A helical protein surface that mixes aromatic rings, aliphatic side chains and charges poses a double problem: a binder must cover the nonpolar groups closely without leaving polar ones buried and unpaired. Here that surface belongs to an HTH arsR-type domain-containing protein from Actinomycetes, and the sequence may represent just one domain.

Target: MSDGALWSALADPHRRAIVALLLERPRPVGEIVEACGLSQPSTSKHLKVLREAGLVRVRQDAQRRVYALDPAPIAELDAWLAPYRKLWNRSLDALGRRLDETAPDDPEED

Starting minibinder, 71 residues: QSEFEIRLEFLGEYFAPQQKERVEDFAKKTKDPAKVRILNEILEELDEVGSENFIERMFRVQELIEEILNQ

Predicted complex (target, then binder):
């Protein structure tokens, strides 16, 4: 799948907000509409773009349509994030080790 | 439209809160006021990060981390 399609779908801040909501848990469309602060038609348009890009799936749960992230493109996004996550965690891990080294004083010596 | 800018905005929105949480934990357990001051400055930079200033802010965060590492 083209990298451009995934990133183009994420170009809009509202679509990124929808993805963030769905990272927490699947949600019925009504919750997504409420959280976005957009009209229901505008939210549905964003969900269509996300679904056509493969980022979300929809299923019927009783009388509600429930949206969830598709695991495959999420894994691709995670793989792209991994080197940045490693770089930043390395720096923060070094910081944490340094702060631990200086936290307690040496035991008292007589 | 720039894919680079989209990726930078996503990095800022995704990582800054997670990094902020770790730095807040460090600031809580650190007793040295000079180090606490630097950690709070890192927190301020992380609050300001976005696509347009991502590279600048993250270099500054790294400089502040190195300031503690070199003490």

Nothing is measured in a laboratory: every structure is computed, and every effect is judged from the predicted interface. Each variant is compared with the parent sequence, the best design up to that point. The starting design has no reliably placed binding mode.

## Variant 1

With binder edits R7L, E9S, F15H and I65W, the modelled interface deteriorates. The first three lie in helix 1 and the last in helix 3. Neither design docks convincingly, so contacts cannot explain the decline.

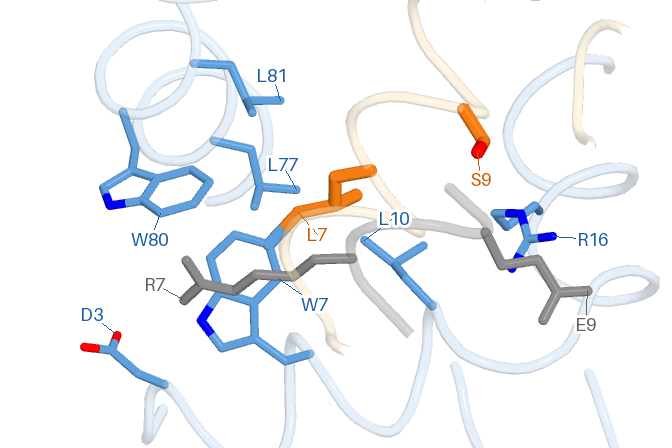
R7L and E9S near target W7, R16 and W80, with old side chains gray, new ones orange and target residues blue. Here and below, any dashes link polar atoms that lie close in one sampled model; only those that persist from model to model count as bonds in the text.

## Variant 2

I6V in helix 1 and K35N in helix 2 leave the prediction about level. Both shorten a side chain, but the binder's placement stays uncertain and the parent sequence is kept.

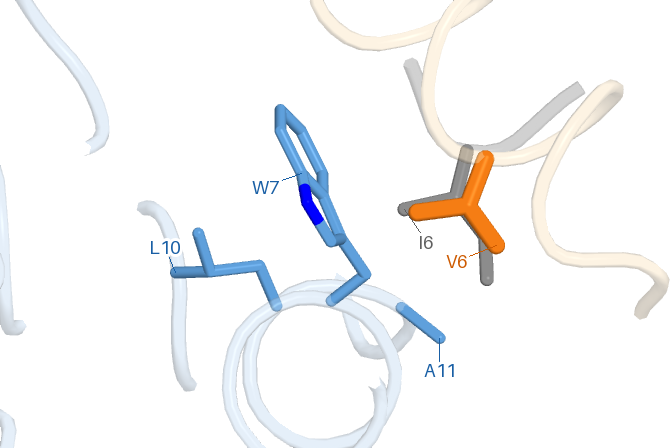
I6V beside target W7, L10 and A11.

## Variant 3

K31R is expected to make little difference. This loop edit preserves the positive charge, yields no dependable binding mode and is not adopted.

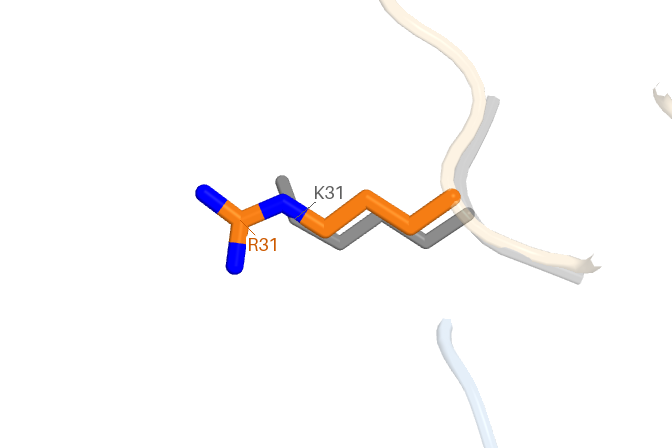
K31R, with no target residue close enough to draw.

## Variant 4

L39A comes out behind in the prediction. Trimming this leucine in helix 2 might weaken packing within the binder, but there are no trustworthy contacts to support an explanation.

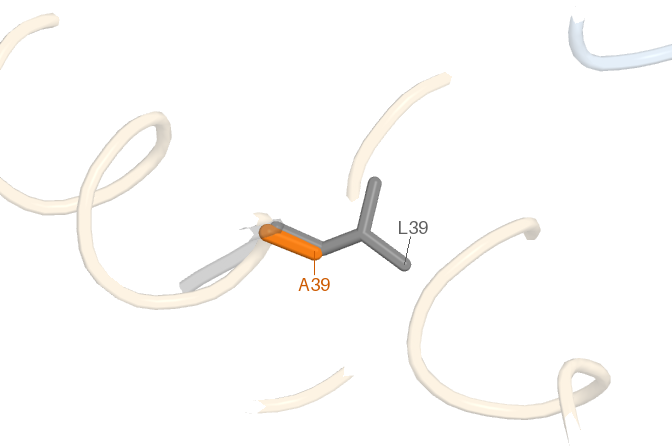
L39A, with the old binder laid onto the new pose and no target residue close enough to draw.

## Variant 5

Together, Q19R, R22A and L69W are expected to hurt. They relocate a positive charge along helix 1 and add bulk to helix 3. With docking still unresolved, the cause is unclear.

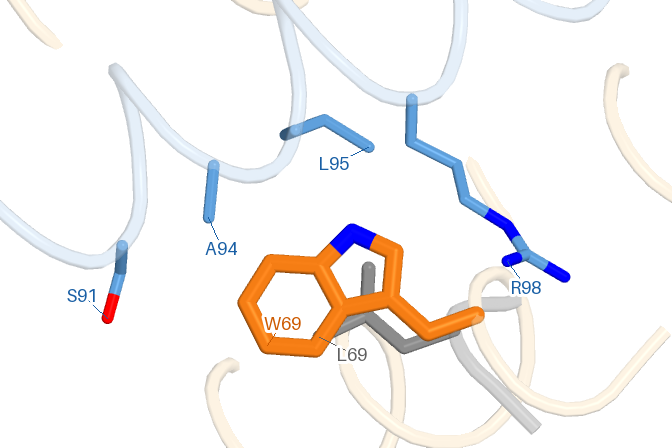
L69W near target S91, A94, L95 and R98, with the old binder laid onto the new pose.

## Variant 6

On making F10I in helix 1, the modelled interface improves. A credible binding mode appears where there was none, with binder I10 resting against target W7, L10 and R16. A compact, branched side chain probably fits here better than a broad phenyl ring, letting the rest of the helix settle. This variant becomes the parent sequence.

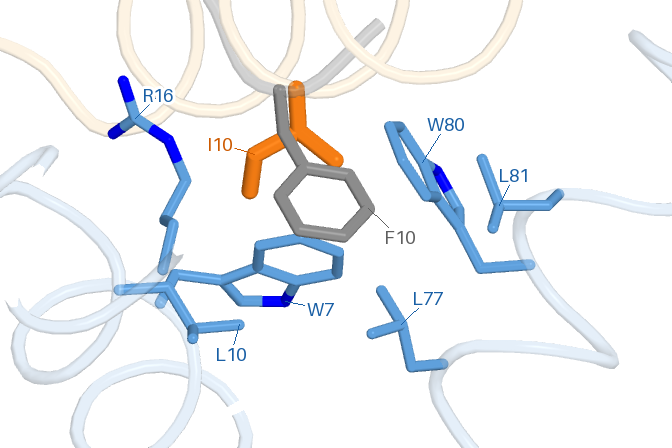
F10I among target W7, L10 and R16.

## Variant 7

R7Y is expected to hurt. In the parent sequence, binder R7 lies against target W7 and W80; with tyrosine, the whole binding mode becomes uncertain. Tryptophan rings interact favorably with cations, so a flexible, positively charged side chain may suit this spot better than another ring.

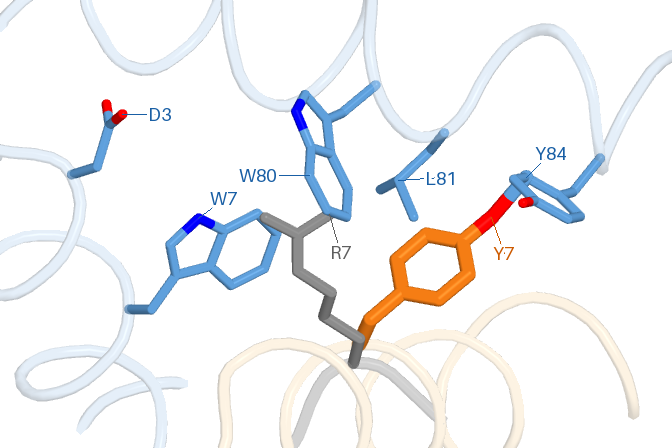
R7Y near target D3, W7 and W80.

## Variant 8

The combination I10V, E13Q, L69D and N70Q falls behind in the prediction, and the docking is no longer reliable. Valine shortens the binder side chain that meets target W7, L10 and R16, while glutamine removes the charge that pairs binder E13 with target R16. In helix 3, aspartate replaces a leucine lying against target A94 and R98; binder N70 only grazes that arginine. Several of these changes could contribute.

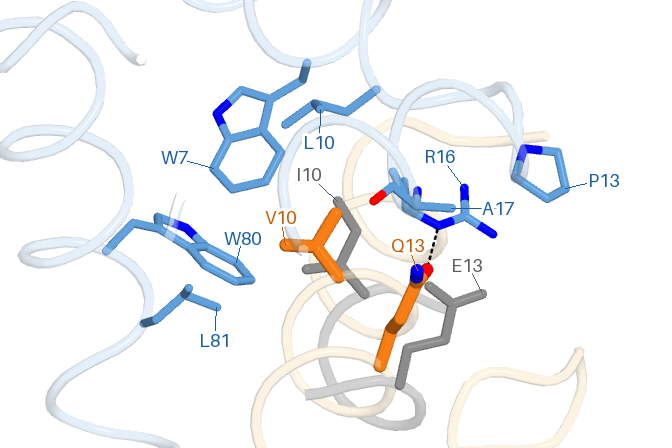
I10V and E13Q near target W7, L10 and R16.

## Variant 9

Under R7M, Y14F and F54D, the modelled interface deteriorates and loses its defined placement. Methionine removes the cation beside target W7 and W80. Phenylalanine lacks the hydroxyl of binder Y14, which hydrogen-bonds to target R85 and packs against L81. Aspartate puts a charge where binder F54 meets target W88. The effects cannot be separated.

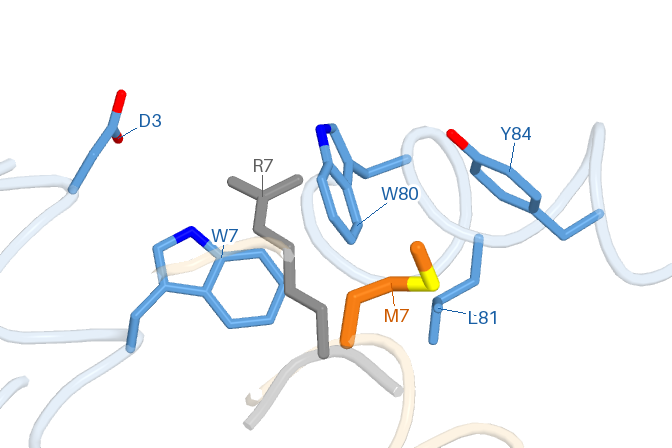
R7M near target W7, W80 and Y84.

## Variant 10

K35Q and M58Q come out ahead in the prediction, and both are carried forward. In helix 2, binder Q35 keeps the lysine's contact with target L99 and adds a hydrogen bond to T102. In helix 3, binder Q58 lies against target W88 as methionine did. The new hydrogen bond is a plausible contributor, though neither edit is tested alone.

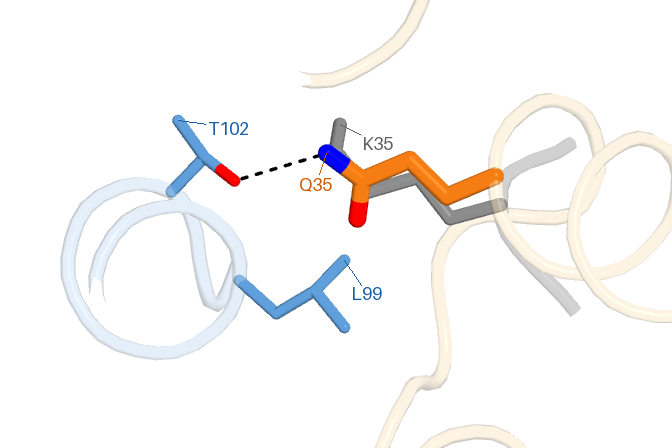
K35Q beside target L99 and T102.

## Variant 11

R7D, R22Q and I65E are expected to hurt severely, and no dependable binding mode survives. Aspartate reverses the charge beside target W7 and W80. Glutamine cannot reproduce the salt bridge from binder R22 to target D93. Glutamate replaces binder I65, which covers target L95, and burying a carboxylate there would probably be costly.

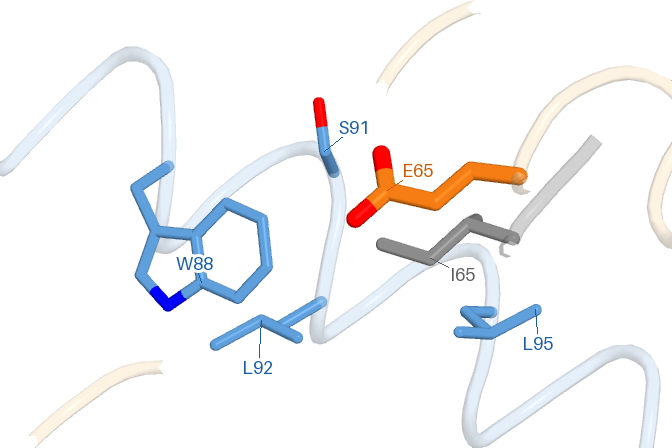
I65E near target W88, L92 and L95.

## Variant 12

With E13N and F15G, the design drops behind in the prediction and its docking becomes doubtful. Binder E13 loses the charge needed for its salt bridge to target R16. Glycine removes the ring that touches target L81, Y84 and R85, and may also loosen helix 1. Either edit could account for the decline.

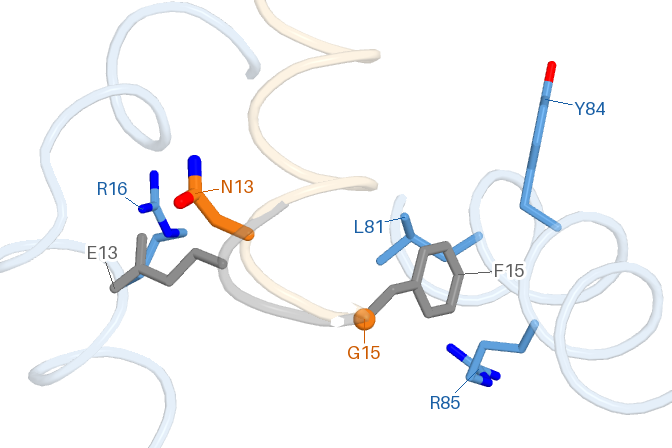
F15G and E13N near target R16, L81, Y84 and R85.

## Variant 13

R7K with Q62F leaves the modelled interface about as good as before, so the parent sequence stays. Lysine keeps the contacts with target W7 and W80. In helix 3, binder F62 trades a hydrogen bond to target S91 for packing against L87, W88 and S91. Binder Y14 also loses its hydrogen bond to target R85, so gains and losses may cancel.

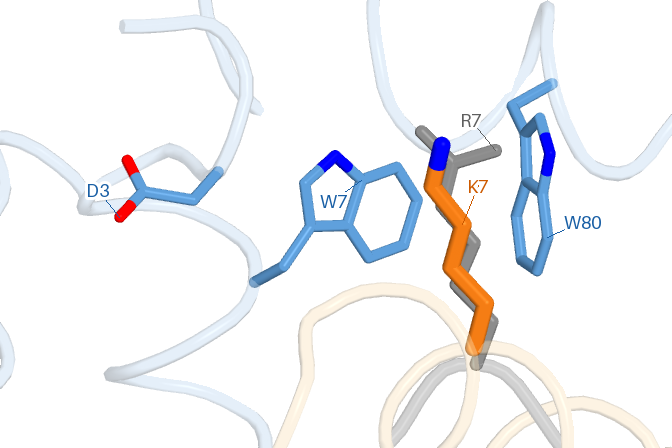
R7K near target D3, W7 and W80.

## Variant 14

After R7L, F26P, T30I and I68Q, the modelled interface deteriorates sharply, leaving no reliable placement. Leucine removes the cation beside target W7 and W80. Proline may disrupt helix 1 where binder F26 covers target L95, G96 and L99, and glutamine makes binder position 68 polar beside the same leucines. Binder T30, in a loop, only brushes target L99. No single edit can be blamed.

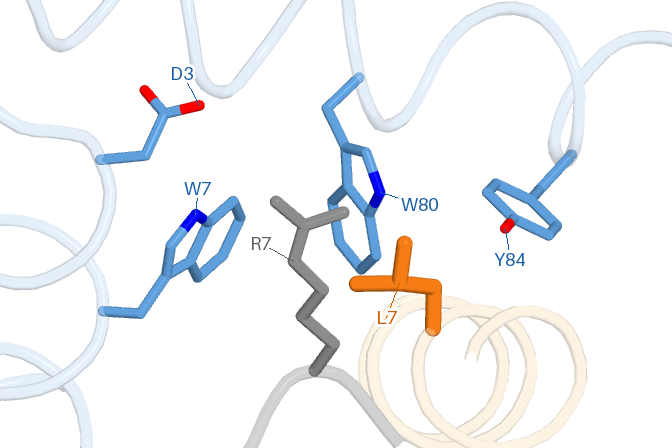
R7L near target W7 and W80, with the variant laid onto the earlier design's pose.

## Variant 15

R7K, F15L, Q19A and V49M together are expected to help, and all enter the parent sequence. Binder K7 stays against target W7 and W80. Binder L15 gives up target L81, keeps Y84 and R85, and reaches W88. Binder A19 still touches target W88, but loses glutamine's hydrogen bond to it and the contact with L92. In a loop, binder M49 reaches target W88, whereas valine made no steady contact.

Elsewhere, binder E9 meets target R16, binder L39 meets target L95, and binder R22 hydrogen-bonds to target N89, while the bond from binder Y14 to target R85 disappears. More nonpolar packing around target W88 may explain the net gain.

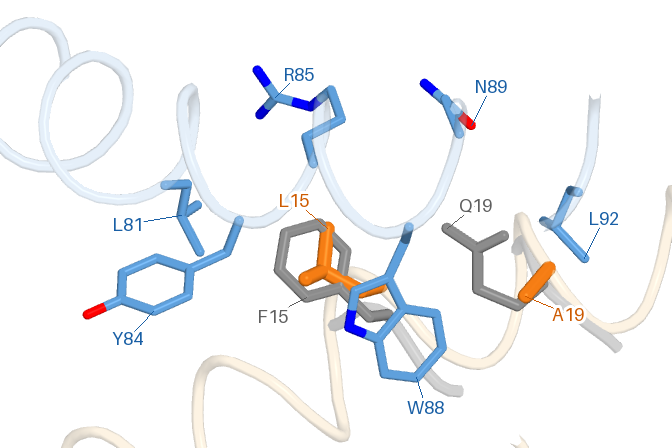
F15L and Q19A near target Y84, R85, W88 and L92.

## Variant 16

With I6T, V36L and Q62F, the design comes out far ahead in the prediction, and all are kept. Binder T6 shifts from isoleucine's contacts with target W7 and A11 to L10 and A11. Binder L36, like the valine before it, has no steady target contact. Binder F62 again exchanges the hydrogen bond to target S91 for packing against L87, W88 and S91.

Binder Y14 regains its hydrogen bond to target R85 and packs against it, while binder L15, R22 and F54 lose touch with target R85, N89 and W88, respectively. Since Q62F brought no net gain alongside R7K in variant 13, the improvement may depend on the other edits or the changed background.

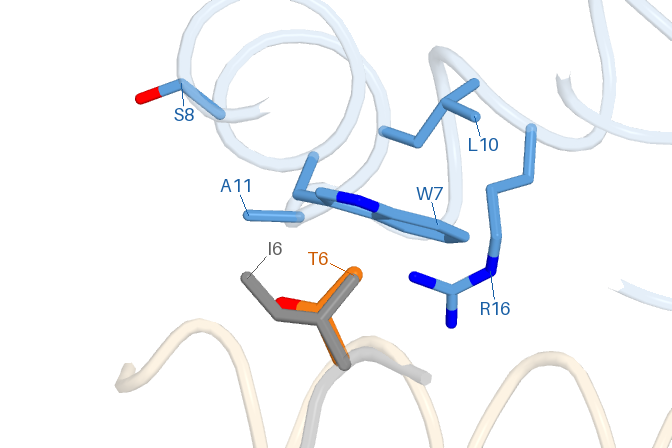
I6T near target W7, L10 and A11.

## What the target asks of a binder

Variant 16 is the best design overall, far ahead of the start and with a confidently predicted interface.

Final sequence: QSEFETKLEILGEYLAPQAKERVEDFAKKTKDPAQLRILNEILEELDEMGSENFIERQFRVFELIEEILNQ

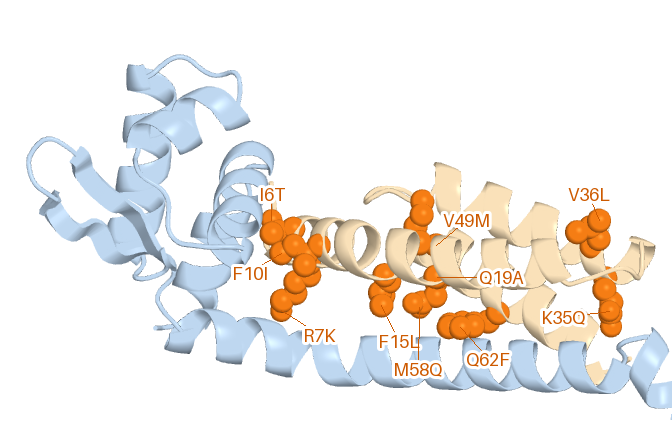
The whole final complex, with the target pale blue, the binder pale orange and side chains that differ from the start as orange spheres.

Along binder helix 1, the predictions favor isoleucine over phenylalanine at position 10, against target W7, L10 and R16, and lysine or arginine at position 7, against target W7 and W80. These positions have the most direct evidence; the remaining preferences rest on combined edits and modelled contacts.

The favored design surrounds target W88 with binder L15, A19, L46, M49, V61 and F62, plus a hydrogen bond from Q58. It covers target L95 and L99 with the nonpolar binder residues F26, L39, I65 and I68. Polar groups have matching partners: binder E9 and E13 pair with target R16, binder R22 with target D93, binder Y14 with target R85, and binder Q35 with target T102.

The predictions argue against losing the positive charge at binder position 7. More tentatively, they disfavor neutralizing the salt bridges, placing charged or polar side chains against target L95 and L99, and putting glycine or proline into the binder's first helix.